Engineer: The target is a DNA-binding protein from Pseudomonadota: MRHTATPGTANAVRLSTEEAAGLLKIKPQTLRAALCRDGHYCGLRPVKMPNRFLLWPGDAVERLAAGEALK

The starting antibody Fv, numbered sequentially along each chain, is: VH: EVQLVESGGGVVQPGRSLRLSCAASGFTFSRKMMHWVRQAPGRGLEWVAVILPIKNITHYVDSVKGRFTISRDNSKNTLYLQMNSLRAEDTAVYFCASSDITRYIRMAYWGQGTLVTVSS VL: DIQMTQSPSSLSASVGDRVTITCRASQSILKFLNWYQQKPGKAPNLLIFAASKLHSGVPSRFSGSGSGTEFTLTISSLQPEDFAAYYCLQIGDVHDTFGQGTRLEIK

A model of the two together, with the target as the first chain:
Amino acid sequence: MRHTATPGTANAVRLSTEEAAGLLKIKPQTLRAALCRDGHYCGLRPVKMPNRFLLWPGDAVERLAAGEALK
Amino acid sequence: EVQLVESGGGVVQPGRSLRLSCAASGFTFSRKMMHWVRQAPGRGLEWVAVILPIKNITHYVDSVKGRFTISRDNSKNTLYLQMNSLRAEDTAVYFCASSDITRYIRMAYWGQGTLVTVSS
Amino acid sequence: DIQMTQSPSSLSASVGDRVTITCRASQSILKFLNWYQQKPGKAPNLLIFAASKLHSGVPSRFSGSGSGTEFTLTISSLQPEDFAAYYCLQIGDVHDTFGQGTRLEIK
């Protein structure tokens, strides 16, 4: 079943690897290496798109950068 | 209501050390990305260092790397800059600044600065 | 490090003028660019974040545009209180970099 966009989800920002790395003040390769090695960066996990594009949850990136422990 | 107050500036000879402090109030200090930025007299702004709430992330401008250490004490709401092996080119007003960790907003709040003069 | 080239270095203008200041990044910084205003003897004030978004309390005569490597700050109708130094800041890398600054002076 195909998921349709829900009104109001426009506030749930998805970030590229470069954008997520910029907010965290790390190199994009640091995110990619952590994903390869551990499946996550400090509990942060992306969604993999059909074209191999990674989307990082913006709210989780901001919470992690603010020092919140992710699971 | 947000306040950042720097202290610890002064006149020192080259090769000596100083420690700057930045006392913060009016916000949740432990959740903020904190910065030091300096401005030599009559010159532009230069970013010096950043410390993120996530403990393993600090960065420094190349000219101070190995000599300066940024740190924070969340229990005292205080940011520090330990400056060792000071050089004449480190002479500047040093500002602390804070960033909300929201998308793209950086250095929205600044202190008044503290002057460091390094001279023989 | 990402280098930021800001131009002009100085600019003379009259009240009511439209003023444009530019910054060029040595590599793409997406929209990771801020603009600051600094008056003599004072700390900088944030004007624009994310290349184009006005910070709270900033007058609407200020606007920002651009993405990637080319960015502009525009003041649509210059006011007496706008005579100051202006700086761009890239925050898209692990090191932050300010432009050299633009001094905006009254003609």

Analyst: All structures and binding changes here come from a model's predictions, not from laboratory measurements.

Engineer: Step 1 changes heavy isoleucine 101 to asparagine and light phenylalanine 32 to arginine. What happens?

Analyst: Ile101 rests against target Glu62 and Ala66, and Phe32 against target Glu19, Gly22 and Leu23. Computed binding goes down sharply. The model cannot place the variant reliably, perhaps because both hydrophobic side chains become polar.

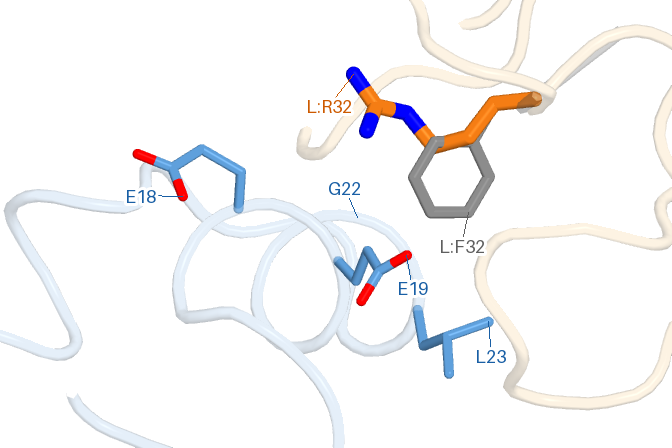
Light phenylalanine 32 to arginine is overlaid on the earlier pose, with the old side chain gray, the new one orange, and target residues including Glu19 and Leu23 blue. The close-ups each come from a single predicted structure, whose polar contacts are dashed; the discussion ignores those that don't recur across predictions.

Engineer: Step 2 takes heavy histidine 59 to aspartate and heavy isoleucine 101 to tyrosine.

Analyst: His59 hydrogen-bonds to the target's Lys25 backbone, while Ile101 meets its Glu62 and Ala66. The pair comes out far behind in the prediction. No dependable pose emerges, so either swap could be responsible.

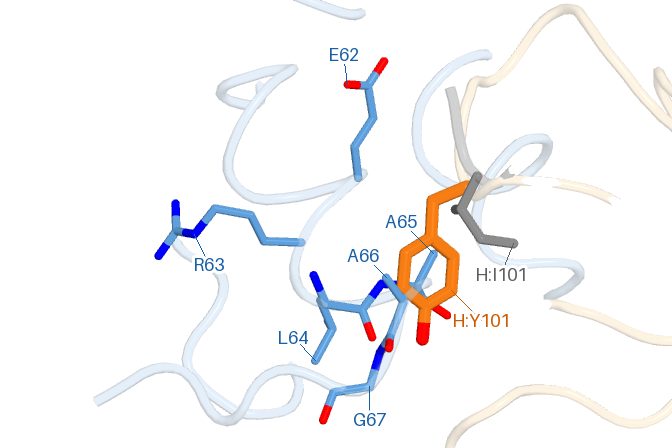
Heavy isoleucine 101 to tyrosine is overlaid on the earlier pose near target Glu62 and Ala66.

Engineer: What about step 3, light phenylalanine 32 to arginine with light isoleucine 91 to threonine?

Analyst: Phe32 covers target Glu19, Gly22 and Leu23; Ile91 grazes target Gly22 and Lys25. This is far inferior by the score, with an uncertain pose. Arg32 also appears in step 1, suggesting that the lost aromatic ring matters.

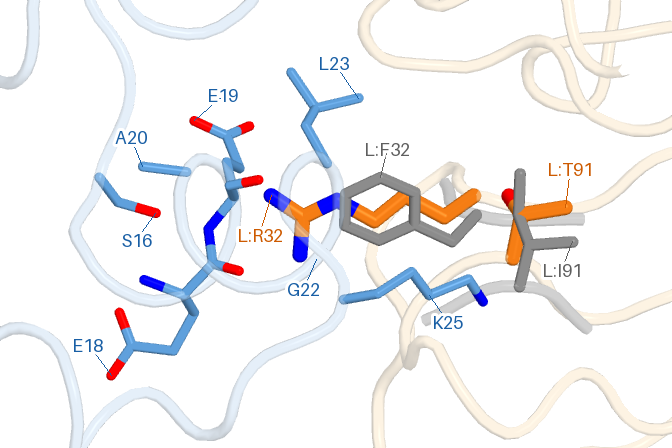
Light phenylalanine 32 to arginine and isoleucine 91 to threonine are overlaid on the earlier pose near target Glu19, Gly22 and Lys25.

Engineer: Step 4 swaps heavy proline 53 to phenylalanine and heavy tyrosine 104 to asparagine.

Analyst: Pro53 sits against target Ala65 and Ala66, and Tyr104 brushes target Glu19 and Leu23. Computed binding drops steeply. The arrangement is unresolved, though the alanine patch may suit proline's compact, rigid ring.

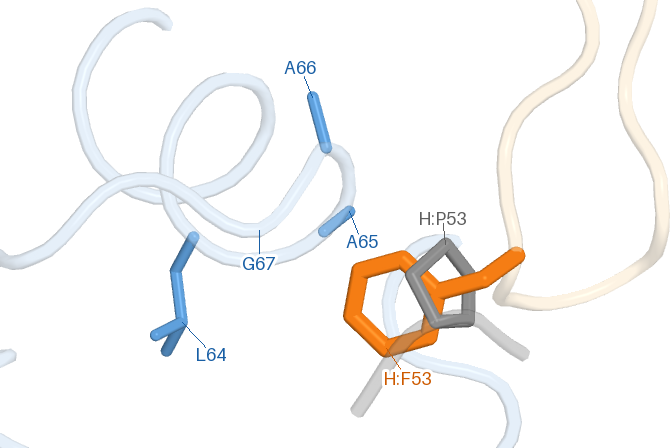
Heavy proline 53 to phenylalanine appears beside target Ala65 and Ala66.

Engineer: And step 5, heavy isoleucine 101 to threonine with light aspartate 93 to proline?

Analyst: Ile101 touches target Glu62 and Ala66. Asp93 makes a backbone hydrogen bond to target Lys25 and a salt bridge to target Lys27. The variant falls far behind in the prediction and has no reliable placement. Proline lacks both the charge and a backbone amide hydrogen, which may contribute.

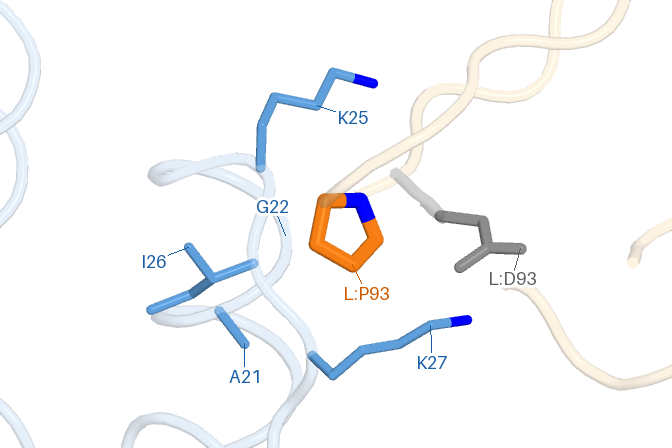
Light aspartate 93 to proline is overlaid on the earlier pose near target Lys25 and Lys27.

Engineer: Step 6 changes heavy proline 53 to aspartate and heavy arginine 106 to serine.

Analyst: Pro53 contacts target Ala65 and Ala66, while Arg106 skims target Gly22 and Leu23. By the score, the result is greatly inferior. Its contacts are uncertain, but losing proline's fit is again plausible.

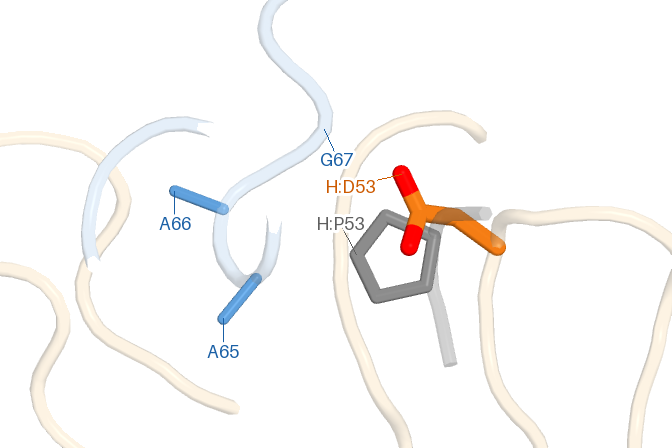
Heavy proline 53 to aspartate is shown with target Ala65, Ala66 and Gly67.

Engineer: How does step 7 fare, with heavy leucine 52 to phenylalanine and light leucine 30 to glutamine?

Analyst: Leu52 lies against target Leu24 and Lys25; Leu30 just reaches target Glu18 and Glu19. Computed binding goes far down, leaving no trustworthy pose. An aromatic ring may be too bulky at heavy 52.

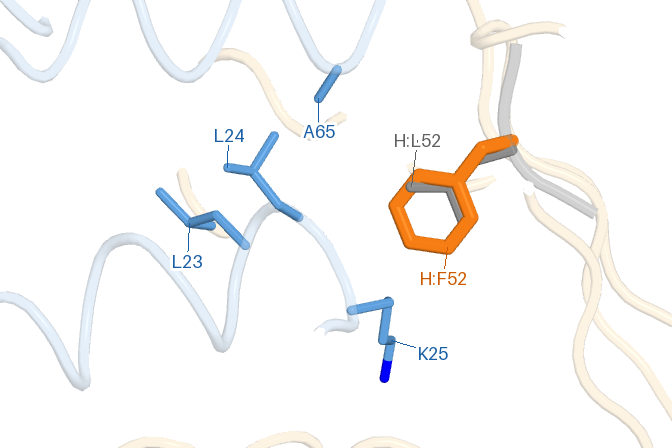
Heavy leucine 52 to phenylalanine appears beside target Leu24 and Lys25.

Engineer: Step 8 takes heavy arginine 103 to lysine and heavy arginine 106 to tyrosine.

Analyst: Arg103 touches target Leu15 and Leu23 and makes a backbone hydrogen bond to target Glu62. Arg106 grazes target Gly22 and Leu23. The prediction is about level, so the baseline stays. Lys103 has no steady contact and heavy Ile101 leaves target Ala66, but Tyr106 leans on and hydrogen-bonds to target Lys25. Gains and losses may cancel.

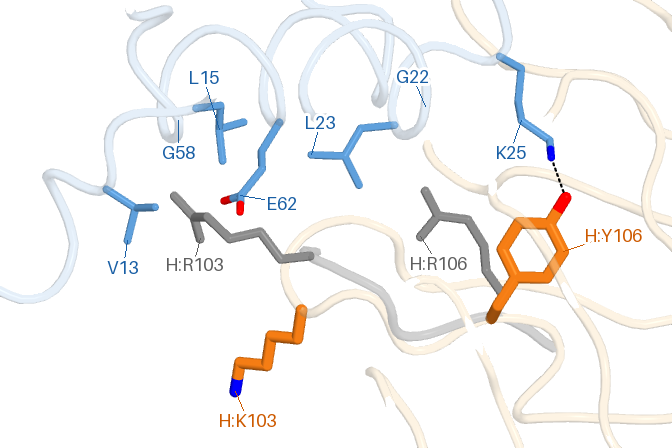
Heavy arginine 103 to lysine and arginine 106 to tyrosine are shown with target Leu23, Lys25 and Glu62.

Engineer: Step 9 pairs heavy isoleucine 101 to leucine with light aspartate 96 to phenylalanine.

Analyst: Ile101 meets target Glu62 and Ala66, and Asp96 forms a salt bridge with target Lys25. This comes out far behind in the prediction. The pose is unreliable, possibly because the lysine loses its charge partner.

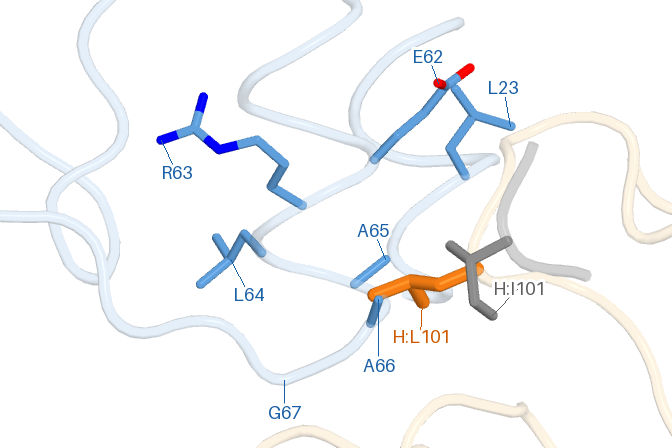
Heavy isoleucine 101 to leucine is overlaid on the earlier pose near target Glu62 and Ala66.

Engineer: What of step 10, light lysine 53 to serine and light isoleucine 91 to asparagine?

Analyst: Lys53 has no lasting target contact, and Ile91 brushes target Gly22 and Lys25. Computed binding goes up, and both swaps enter the baseline. Ser53 and Asn91 touch no more than their predecessors, though light Leu30 now settles against target Glu18. The contacts do not clearly explain the gain.

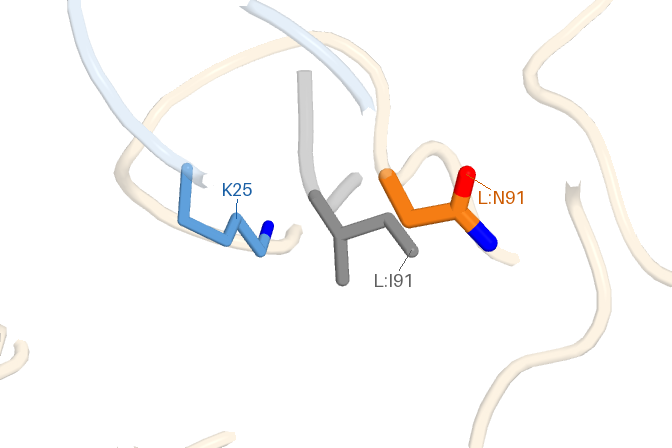
Light isoleucine 91 to asparagine appears beside target Lys25.

Engineer: Step 11 swaps heavy proline 53 to phenylalanine and heavy arginine 106 to leucine.

Analyst: In this baseline, Pro53 touches target Ala66 and Arg106 hydrogen-bonds to the target's Leu23 backbone. The variant is far inferior by the score and cannot be placed confidently. Proline's fit may matter again, and leucine's side chain cannot supply that bond.

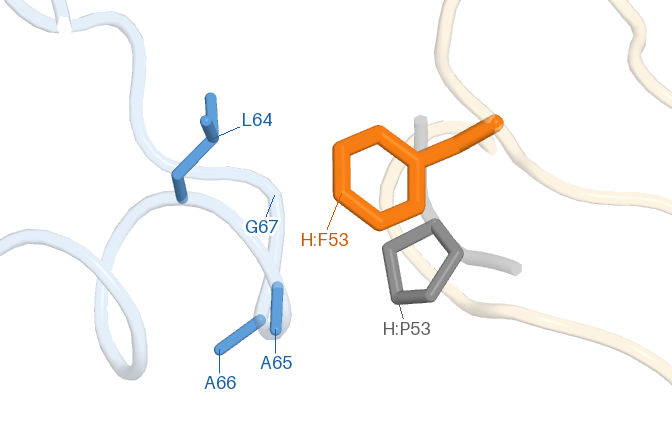
Heavy proline 53 to phenylalanine is shown with target Leu64 through Gly67.

Engineer: Step 12 changes heavy arginine 103 to isoleucine and heavy isoleucine 105 to leucine.

Analyst: Arg103 now hydrogen-bonds to target Asn11 and contacts target Val13, Leu23 and Glu62, holding that glutamate by a salt bridge and a backbone hydrogen bond. Ile105 has no steady contact. The pair comes out ahead in the prediction and becomes the baseline.

Ile103 keeps the backbone bond and meets target Leu15, while Leu105 reaches target Leu23. Heavy Ile54 and Ile101 gain target Ala65, and heavy Tyr104 hydrogen-bonds to target Glu19, though heavy Arg106 loses its bond to target Leu23. Better hydrophobic fit may outweigh the lost polar contacts, but neither swap is tested alone.

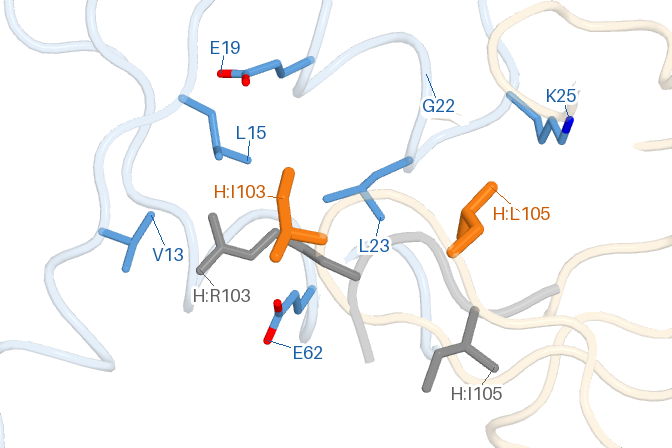
Heavy arginine 103 to isoleucine and isoleucine 105 to leucine appear with target Leu15, Leu23 and Glu62.

Engineer: And step 13, heavy isoleucine 57 to proline with heavy tyrosine 104 to histidine?

Analyst: Ile57 lightly touches target Leu24, Lys25, Ile26 and Tyr41. Tyr104 rests on and hydrogen-bonds to target Glu19. Computed binding falls heavily, with no dependable pose. Proline could distort its loop, and histidine may not reach the glutamate.

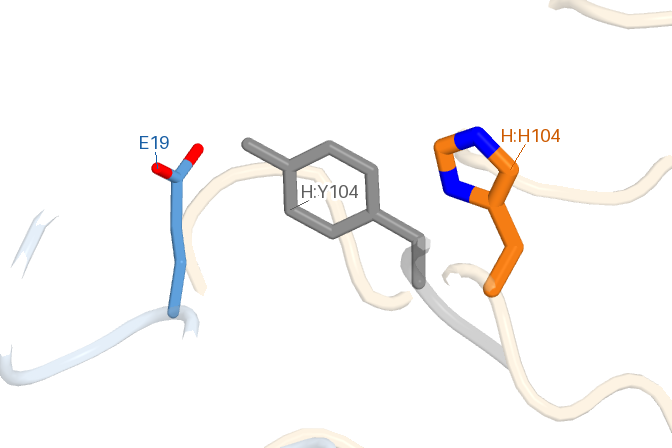
Heavy tyrosine 104 to histidine is overlaid on the earlier pose near target Glu19.

Engineer: Step 14 combines heavy isoleucine 54 to leucine with heavy tyrosine 104 to histidine.

Analyst: Ile54 contacts target Leu64 and Ala65, and Tyr104 holds target Glu19. This is inferior by the score. Leu54 keeps the same partners and heavy Ile103 adds contact with target Glu62, but His104 trades Glu19 for target Thr4. The lost hydrogen bond is the likelier cause.

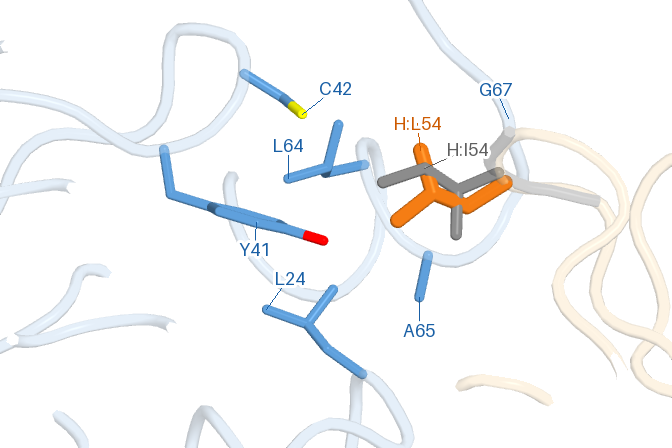
Heavy isoleucine 54 to leucine appears beside target Leu64 and Ala65.

Engineer: Step 15 takes heavy leucine 52 to tyrosine and heavy isoleucine 101 to phenylalanine.

Analyst: Leu52 meets target Leu24 and Lys25, and Ile101 target Ala65 and Ala66. The prediction puts this far behind, without a reliable placement. Larger rings may crowd either site, consistent with steps 2 and 7.

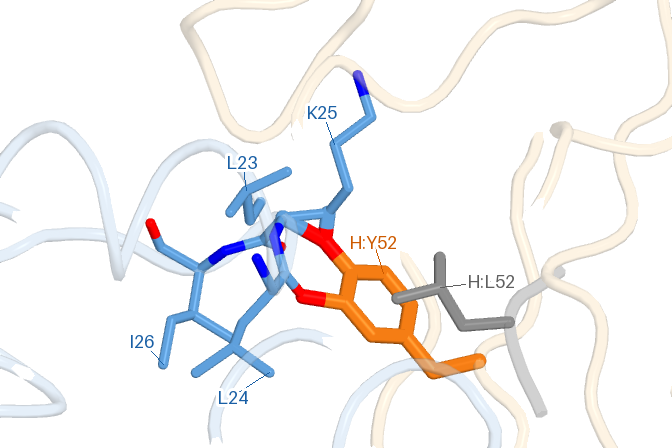
Heavy leucine 52 to tyrosine is shown with target Leu24 and Lys25.

Engineer: What about step 16, heavy proline 53 to threonine and heavy isoleucine 54 to tyrosine?

Analyst: Pro53 lies against target Ala65 and Ala66, and Ile54 against target Leu64 and Ala65. Computed binding goes down sharply. Thr53 hydrogen-bonds to the target backbone at Ala65 and Gly67, Tyr54 does so at Leu24, and heavy Leu105 gains target Lys25. However, heavy Leu52 leaves target Leu24, heavy Ile103 loses its bond to target Glu62, and heavy Tyr104 stops resting on target Glu19. The new bonds seem to come at the expense of the wider fit.

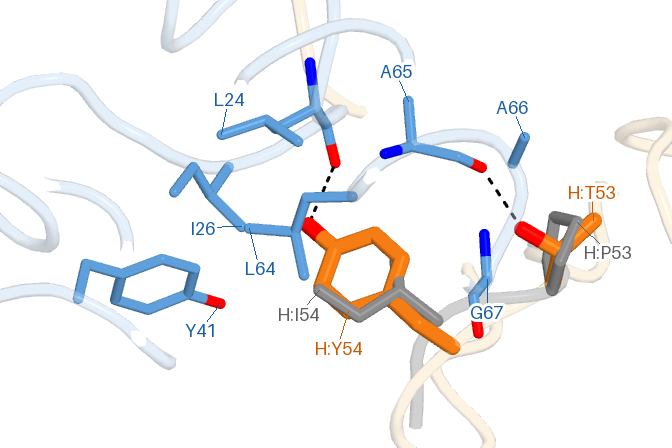
Heavy proline 53 to threonine and isoleucine 54 to tyrosine appear with target Leu24, Ala65 and Gly67.

Engineer: Which design is best overall?

Analyst: The step 12 baseline, carrying light Ser53 and Asn91 with heavy Ile103 and Leu105, is far ahead of the start in the prediction and has a confidently modelled interface: VH: EVQLVESGGGVVQPGRSLRLSCAASGFTFSRKMMHWVRQAPGRGLEWVAVILPIKNITHYVDSVKGRFTISRDNSKNTLYLQMNSLRAEDTAVYFCASSDITIYLRMAYWGQGTLVTVSS VL: DIQMTQSPSSLSASVGDRVTITCRASQSILKFLNWYQQKPGKAPNLLIFAASSLHSGVPSRFSGSGSGTEFTLTISSLQPEDFAAYYCLQNGDVHDTFGQGTRLEIK

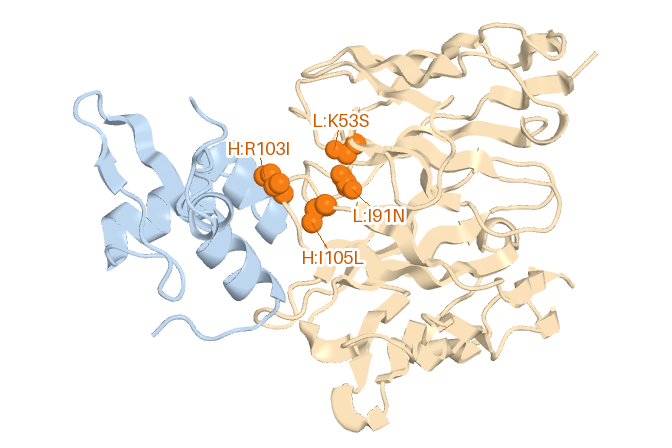
The final complex shows the target in pale blue, the binder in pale orange, and side chains that differ from the start as orange spheres.

Engineer: What does this target want from a binder?

Analyst: The predictions favor compact hydrophobic side chains against target Leu64 to Ala66, supplied by heavy Pro53, Ile54 and Ile101. They also favor aliphatic heavy Ile103, Leu105 and Leu52 against target Leu15, Leu23 and Leu24, respectively. Around target Lys25 and Lys27, they favor acidic light Asp96 and Asp93, nonpolar light Val94, and heavy His59 bonding to the target backbone. Target Glu19 suits aromatic light Phe32 and hydrogen-bonding heavy Tyr104.

They argue against aromatic rings at heavy 52 to 54, replacing heavy Pro53, Ile101 or Tyr104, putting arginine at light 32, or removing those aspartates. Since every step pairs two swaps, each single-position preference remains an inference.